The starting design was an antibody Fv set against an OmpR/PhoB-type domain-containing protein from Nitrobacteraceae. All structures and binding effects here were predicted by computation, and none was measured.

Target sequence: MTELSKQELVVKVAALTATIEDMRRSMVLAASLPAGWRLTPKERDLFLALISNETVTKPMAMVILYGANQDGRETHSVDVFISRIRRKTEDHSVTIETINRTGYRLVDRLVWAKTLKLDTCVAH

Starting Fv, numbered sequentially along each chain: VH: EVKLQESGGGLVQPGGSLKLSCATSGFDLLYHHMYWVRQTPEKRLEWVAYIKPDSSTKYYPDTVKGRFTISRDNAKNTLYLQMSRLKSEDTAMYYCARSASYRIAAYWGQGTTVTVSS VL: DIVLTQSPSSLSASLGDTITITCHASQNINDDLSWYQQKPGNIPKLLIYKASNLKTGVPSRFSGSGSGTGFTLTISSLQPEDIATYYCQQYSGYTATFGGGTKLEIK

The two are predicted to dock like this:
């Protein structure tokens, strides 16, 4: 069985959606992000997910960016948003690693969470 | 404007100690990895210390490990390098540097000279 | 430790020339390599990071390439202000090392 059943997929989508709603509430607290980064709302959402989770998988990122309705968008869209964040934070100590075939992670995630006063949003 | 200013260099005898300071402004030190890099009289560049924003991790090359200690006071926007048991080969211009993404040394101070000589 | 070997150690070229400087790493460092320019009497200045990304404000006649163990800095259309010593730096992991430098002179 290499494919998820419809019921398994529904459960997984619901779990991811609930996780993302928790992350979005935490984003109200993200007012501490440096203004000089000039992240767009979607880029900010994705960066906060990188703070909140040890790894942000591409499916998780797609839900963050587009919700449950992705309208045929491919996971390559995630790569574009990550590239934009990397570019805008180029002169800061922000390092986002690509985890091959999985997703992305923020280097020194817990340090960033504490420094930005977001440590109540961090999954351990 | 990012500014880094080192101080505390000078002439010291072999076996002596010095503490270097780096005053920073134009950015919030809290967000940045910091380095000390030295340039020898032969113009070779050598990394000598690295510290994470919260001081949780510090790294040194073997040439200075056990003799040099990097520290930071984020509230005072100041980076430090405590140097002990100095040797003539420690003679160099010492720079503090602020990282950018990927832990590259993107911003450098003007340096302070340390001369170890009898 | 990761050793970076730059070549040549010095180079003399004419205005308008295109030159290349190489940096060889003793082990795979992916693309975690930067190039610095140090003009006489000045502090080092970052030119290129992650092997090929041009730092904002650096002239487009500078370019970098390579990955793994072999890296190249190319300077096209040499200008008088390019007189400097050039260094590569690796930052694979939290340790950093520098190449020995390449002194560029213009005839």
């Amino acid at each position: 069985m290499t494919e998820l059943s419809k019921q398994e997929l529904v459960v997984k989508v619901a779990a991811l959606t609930a996780t993302i709603e928790d992350m979005r509430r935490s984003m109200v607290l993200a007012a501490s992000l440096p203004a000089g980064w000039r992240l767009t709302p979607k880029e900010r959402d994705l960066f906060l997910a990188l703070i909140s989770n040890e790894t942000v998988t591409k499916p998780m990122a797609m839900v963050i960016l587009y919700g449950a309705n992705q309208d045929g968008r491919e996971t390559h869209s995630v790569d574009v948003f990550i590239s934009r964040i990397r570019r805008k934070t180029e002169d800061h100590s922000v390092t986002i690693e690509t985890i091959n075939r999985t997703g992305y992670r923020l280097v020194d995630r817990l340090v960033w969470a504490k420094t930005l006063k977001l440590d109540t949003c961090v999954a351990h | 404007e990012v500014k880094l200013q080192e101080s505390g260099g000078g002439l010291v005898q072999p076996g002596g100690s010095l503490k270097l300071s780096c005053a920073t402004s134009g950015f919030d030190l809290l967000y940045h990895h910091m380095y000390w890099v030295r340039q020898t009289p032969e113009k070779r560049l050598e990394w000598v210390a690295y510290i994470k924003p919260d001081s949780s991790t510090k790294y040194y090359p073997d040439t200075v490990k056990g003799r040099f200690t990097i520290s930071r006071d984020n509230a005072k926007n100041t980076l430090y390098l405590q140097m002990s048991r100095l040797k003539s080969e420690d003679t160099a211009m010492y720079y503090c540097a602020r990282s950018a993404s990927y832990r590259i040394a993107a911003y450098w101070g003007q340096g302070t000279t340390v001369t170890v000589s009898s | 430790d990761i050793v970076l070997t730059q070549s040549p150690s010095s180079l003399s070229a004419s205005l308008g020339d295109t030159i290349t400087i190489t940096c060889h790493a003793s082990q795979n460092i992916n693309d975690d390599l930067s190039w610095y320019q140090q003009k006489p009497g000045n502090i080092p200045k970052l030119l290129i990071y992650k092997a090929s990304n041009l730092k904002t404000g650096v002239p487009s006649r500078f370019s970098g390439s390579g990955s793994g163990t072999g890296f190249t800095l190319t300077i096209s259309s040499l200008q008088p202000e390019d007189i400097a010593t050039y260094y590569c730096q690796q930052y694979s992991g939290y340790t950093a090392t520098f190449g020995g430098g390449t002194k560029l002179e213009i005839k």

The design sat mainly on target loop residues E90 to T95. Heavy-chain CDR-H3 ran along this loop, hydrogen bonding through both backbone and side chains, while light-chain Y49 and K55 met its acidic residues, E90 and D91. Heavy-chain Y31 lay against target P34 and the helical residues W112, T115 and L116, and heavy-chain K52 formed a salt bridge with target D108. Each round was compared with the template, the best design up to that point.

## Round 1: CDR-H2 and CDR-L2

Heavy-chain D54T + light-chain K55R ranked worse. D54 had rested against target V111, and K55 had paired with target D91. Arginine kept the positive charge in a bulkier form, but the complex could not be modelled reliably, and neither substitution could be blamed alone.

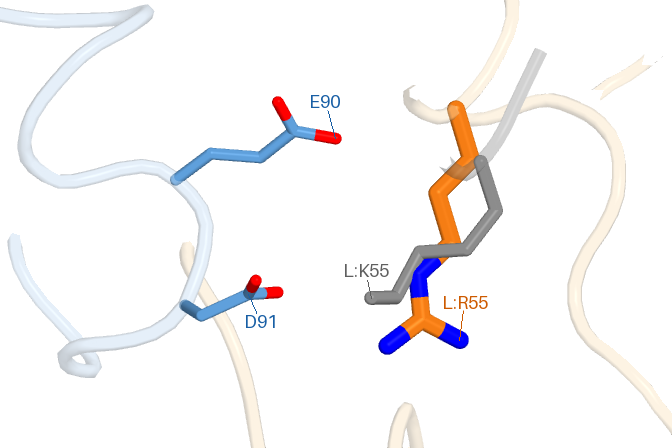
Light-chain K55R near target E90 and D91, with the old side chain gray, the new one orange and target residues blue. Each close-up shows one of several predicted models, with close polar atoms joined by dashes; the text goes by what most predictions agree on, which may be fewer bonds.

## Round 2: CDR-H3 and light-chain framework

Heavy-chain S99P + light-chain Y49F underperformed in silico. S99 had hydrogen bonded to target S93, and Y49 to target E90. Both substitutions removed a hydroxyl, and proline also constrained the backbone. Either could have mattered, since the variant's position on the target was uncertain.

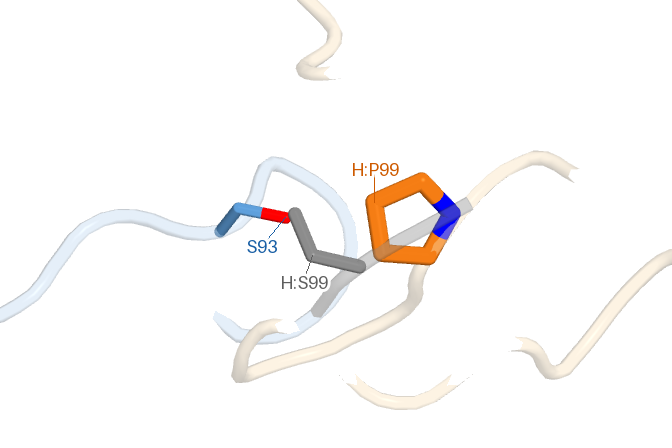
Heavy-chain S99P beside target S93.

## Round 3: CDR-H3

The calculation disfavored heavy-chain S99V + A100L. Larger hydrophobic residues replaced the serine bonded to target S93 and the alanine touching target D91. No dependable arrangement emerged to separate their effects.

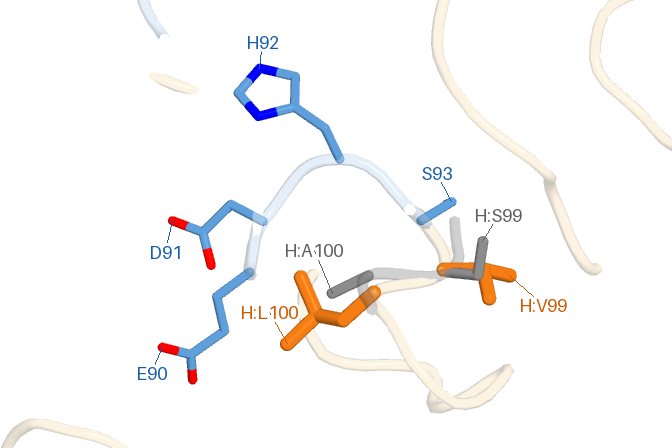
Heavy-chain S99V + A100L beside target E90, D91, H92 and S93.

## Round 4: CDR-H1

Heavy-chain L29F was predicted to bind better and became the template. Neither leucine nor phenylalanine held a steady contact with the target, although the backbone of light-chain L54 gained a hydrogen bond to target R87. The ring may have adjusted packing within the antibody, but the contacts did not establish a cause.

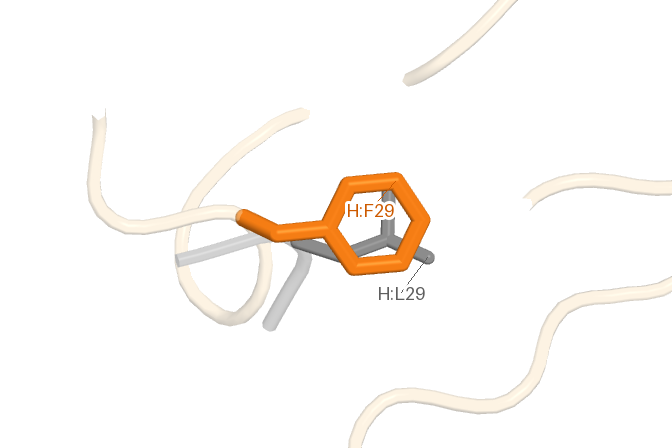
Heavy-chain L29F, with no target residue near enough to draw.

## Round 5: CDR-H3

Heavy-chain R98G + Y102G ranked far worse, with no reliable placement. R98 had hydrogen bonded to the backbone of target D91, while Y102 had lain against target T95 and bonded to it through its own backbone. The glycines removed large side chains and probably loosened the loop.

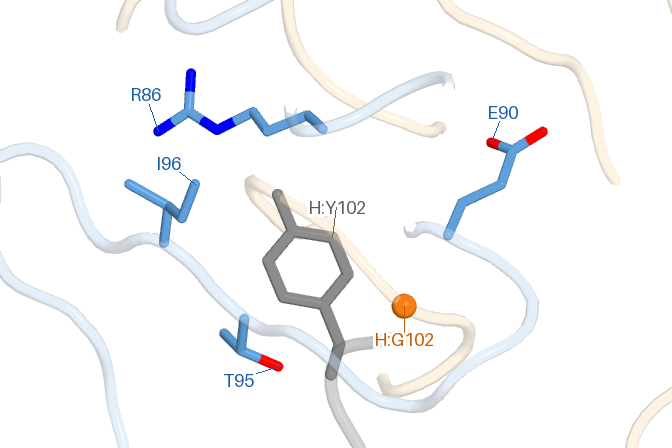
Heavy-chain Y102G near target R86, E90, T95 and I96.

## Round 6: CDR-L2

Light-chain K55H was expected to hurt badly. The lysine had formed a salt bridge with target D91, and histidine is shorter and mostly uncharged at neutral pH. This template plausibly depended on that charge pair, though the new complex was too uncertain to confirm it.

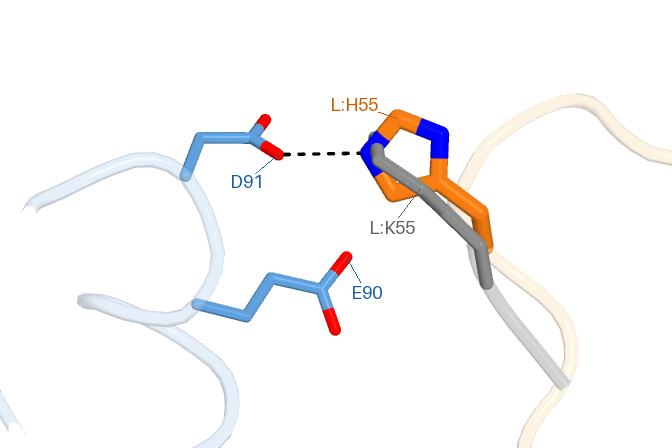
Light-chain K55H near target E90 and D91.

## Round 7: light-chain framework

Light-chain Y49S was strongly disfavored by the calculation. Tyrosine had both leaned on target E90 and hydrogen bonded to it. Serine kept a hydroxyl but lacked the ring and its reach, a likely reason why no convincing binding arrangement was found.

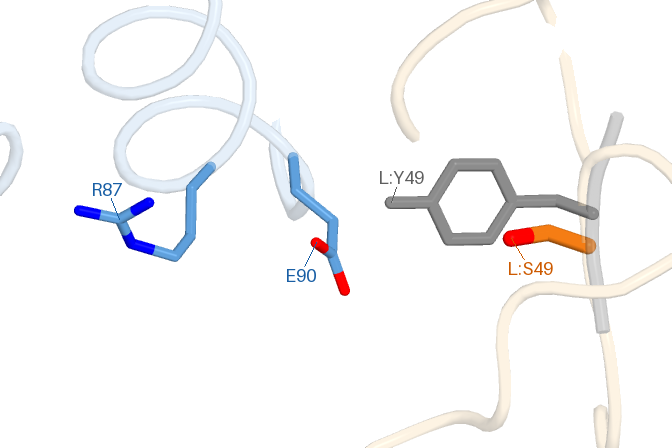
Light-chain Y49S near target R87 and E90.

## Round 8: CDR-H1

Heavy-chain D28V ranked about the same and was not kept. The aspartate had only grazed target P34, and valine made no lasting contact. Heavy-chain H32 gained a hydrogen bond to target S93, while heavy-chain H33 lost its packing there and light-chain L54 lost its bond to target R87. These shifts may have offset each other.

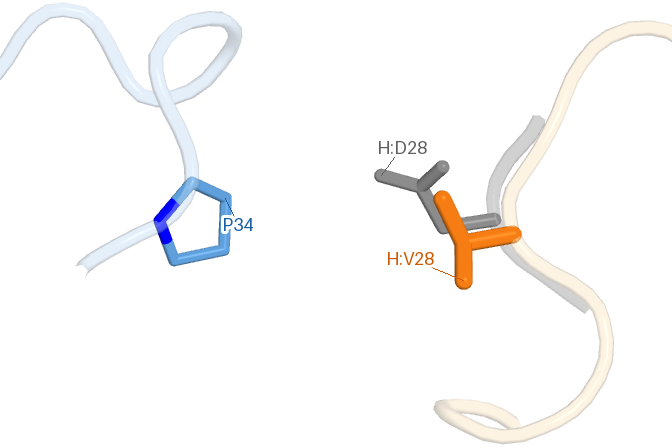
Heavy-chain D28V near target P34.

## Round 9: CDR-H3

Heavy-chain S99Y was predicted to bind worse. The small serine had hydrogen bonded to target S93, and an aromatic ring may have crowded this close approach. The modelled complex was too uncertain to show whether it did.

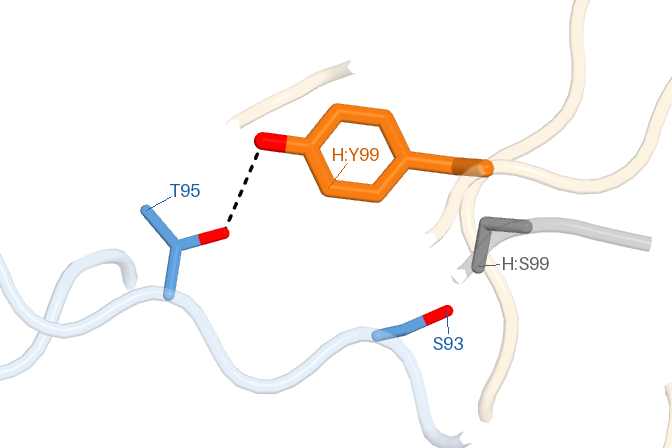
Heavy-chain S99Y near target S93 and T95.

## Round 10: CDR-H3

Heavy-chain Y102I underperformed by a wide margin in silico and could not be placed with confidence. Isoleucine could in principle have kept the backbone hydrogen bond to target T95. The result therefore suggested that the tyrosine side chain mattered, perhaps through its flat packing surface.

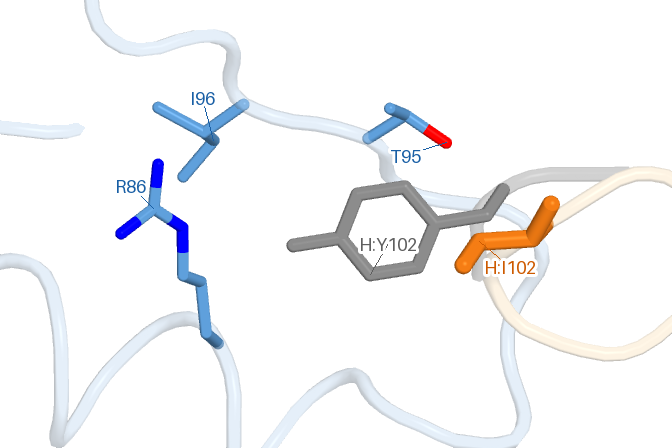
Heavy-chain Y102I near target R86, T95 and I96.

## Round 11: CDR-H3 and CDR-L2

Heavy-chain A100S + light-chain T56E ranked much worse. A100 had touched target D91, and T56 had hydrogen bonded to target E90 through backbone and side chain. The new glutamate may have repelled E90, but with a second substitution and no trustworthy structure, this remained an inference.

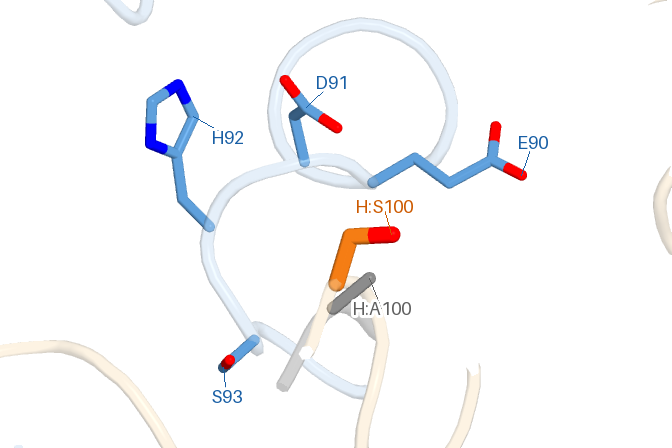
Heavy-chain A100S beside target E90, D91, H92 and S93.

## Round 12: CDR-H3

Heavy-chain A100I was favored by the calculation and carried forward. Like alanine, isoleucine rested against target D91, but with more surface. Heavy-chain H32 and the S99 backbone gained hydrogen bonds to target S93, and heavy-chain S101 gained one to the target T89 backbone. Heavy-chain H33 let go of target S93, and S101 lost its backbone bond to target H92.

The branched side chain may have seated the loop better. Leucine in round 3 had come with S99V on an earlier template, so it gave no clean comparison.

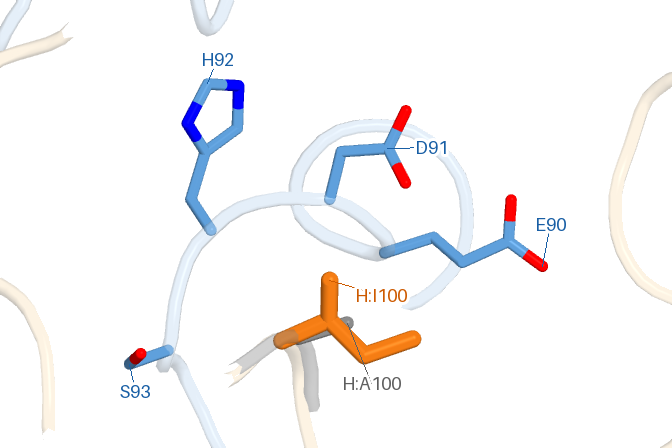
Heavy-chain A100I beside target E90, D91, H92 and S93.

## Round 13: CDR-H1 and CDR-H2

Heavy-chain H32N + P53T outperformed the template in silico and replaced it. H32 had touched target H92 and bonded to target S93, whereas the asparagine amide hydrogen bonded to H92 and the target D91 backbone. P53 had rested on target V111, whereas threonine packed against target T115 and hydrogen bonded to it.

Heavy-chain Y31 added packing against target W37 and H92 and a backbone bond to S93, while heavy-chain S99 and S101 gave up some hydrogen bonds. Both new residues found polar partners, so neither could take sole credit.

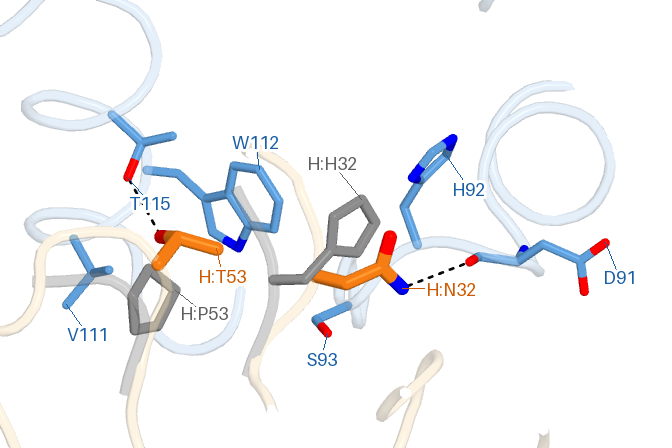
Heavy-chain H32N + P53T with target D91, H92, S93, V111, W112 and T115.

## Round 14: CDR-H2

Heavy-chain K52L + S56D was expected to help, and the pair entered the template. Leucine gave up the lysine's salt bridge with target D108 but kept its packing against D108 and V111. S56 had only brushed target V111, while the aspartate formed a salt bridge with target K114. Together they plausibly matched a helix surface that offered a hydrophobic residue near a positive charge.

Heavy-chain D28 now packed against and hydrogen bonded to target H92, and heavy-chain H33 reached target W112. Heavy-chain Y31 lost target W37, and the hydrogen bonds from heavy-chain N32 to target H92 and from H33 to target D108 disappeared.

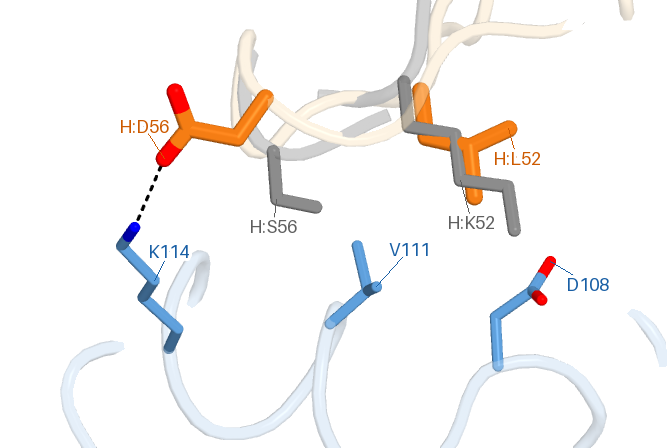
Heavy-chain K52L + S56D with target D108, V111 and K114.

## Round 15: CDR-L1

Light-chain D32Y left the ranking essentially unchanged and was dropped. The aspartate had made no steady contact, while the longer tyrosine hydrogen bonded to target E97. Heavy-chain H33 also bonded to target D108, and heavy-chain Y102 to the target I96 backbone. The contacts did not explain why these additions brought no predicted gain.

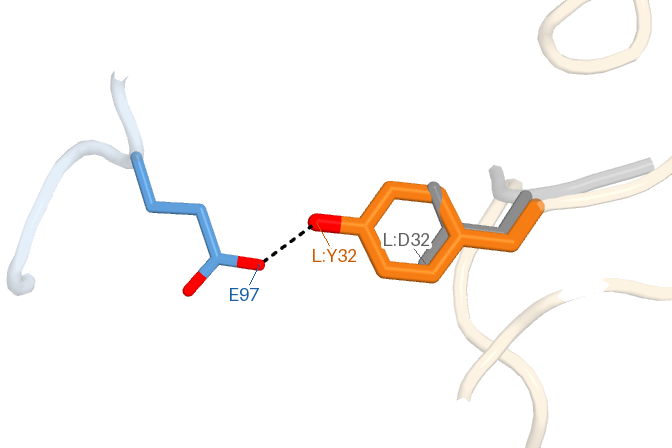
Light-chain D32Y near target E97.

## Round 16: CDR-L2 and CDR-L3

Light-chain K55H + S92Y was neutral in the calculation, so the template stood. Neither position held the target before or after. K55 had by now lost its salt bridge with target D91, which probably explained the contrast with round 6, although compensation by S92Y was not excluded.

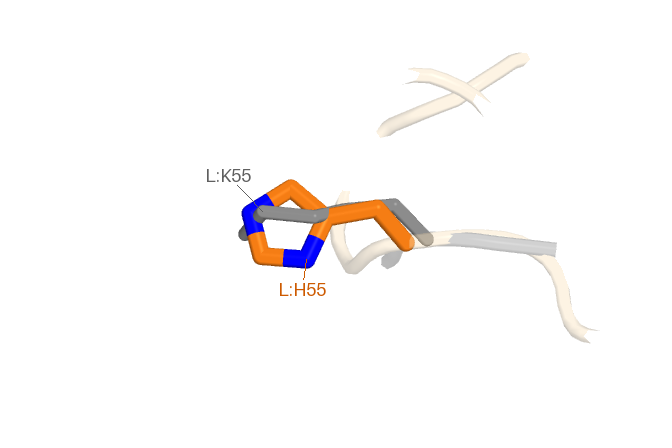
Light-chain K55H, with no target residue within drawing range.

## Round 17: CDR-H3 and CDR-L3

Heavy-chain S99V + light-chain A96T was predicted to bind about as well as the template and was not adopted. Heavy-chain position 99 now bonded to target S93 through its backbone alone, which valine preserved, so the hydroxyl appeared dispensable in this setting. Light-chain position 96 had no steady target contact with either residue, and heavy-chain D28 lost its hydrogen bond to target H92.

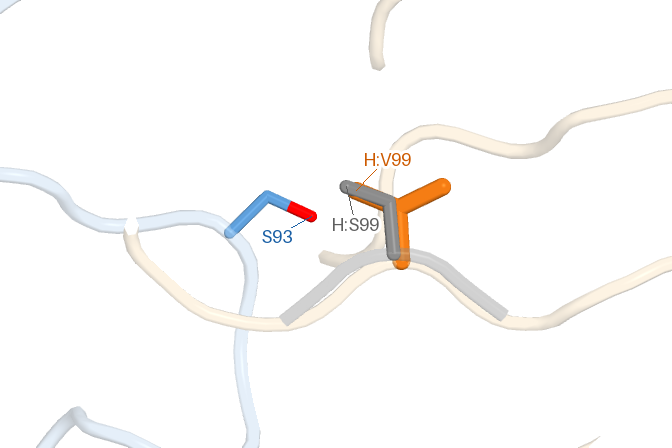
Heavy-chain S99V beside target S93.

## The resulting design

The best design was the round 14 template, carrying heavy-chain L29F + H32N + K52L + P53T + S56D + A100I with an unchanged light chain. It ranked far better than the start, and its interface was predicted with confidence.

Final sequences: VH: EVKLQESGGGLVQPGGSLKLSCATSGFDFLYNHMYWVRQTPEKRLEWVAYILTDSDTKYYPDTVKGRFTISRDNAKNTLYLQMSRLKSEDTAMYYCARSISYRIAAYWGQGTTVTVSS VL: DIVLTQSPSSLSASLGDTITITCHASQNINDDLSWYQQKPGNIPKLLIYKASNLKTGVPSRFSGSGSGTGFTLTISSLQPEDIATYYCQQYSGYTATFGGGTKLEIK

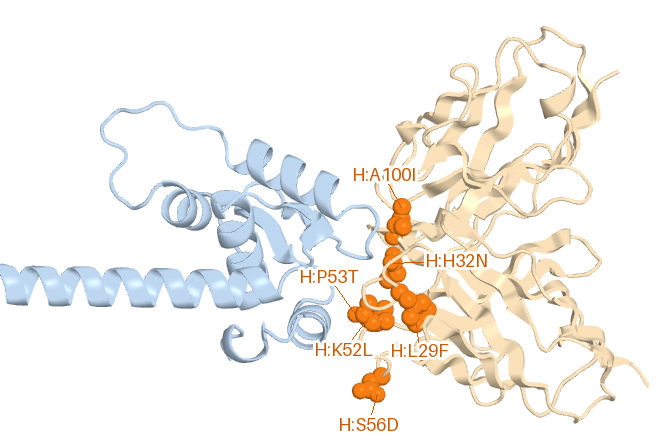
The whole final complex, with the target pale blue, the binder pale orange and side chains that differ from the start as orange spheres.

## What the predictions favored

Along the target loop from E90 to T95, the predictions favored backbone hydrogen bonding from heavy-chain Y31, H33, S99, S101 and Y102, with heavy-chain R98 and N32 bonding to the target D91 backbone. They preferred isoleucine over alanine at heavy-chain 100, and tyrosine at heavy-chain 102, which finally contacted target R86 as well as T95. Phenylalanine at heavy-chain 29 was favored without steadily touching the target.

On the target helix, the favored design placed aromatic heavy-chain Y31 and H33 against W112, hydrophobic L52 against V111, hydroxyl-bearing T53 against T115 and acidic D56 opposite K114. The last three arrived in paired substitutions, so their individual worth remained uncertain. Light-chain Y94 packed against and hydrogen bonded to target D108.

The calculations argued against a bulky ring at heavy-chain 99, loss of the ring at heavy-chain 102 and, less directly, an added acid beside target E90. They also disfavored replacing light-chain Y49 or K55 while those residues engaged target E90 and D91, though neither was part of the final interface.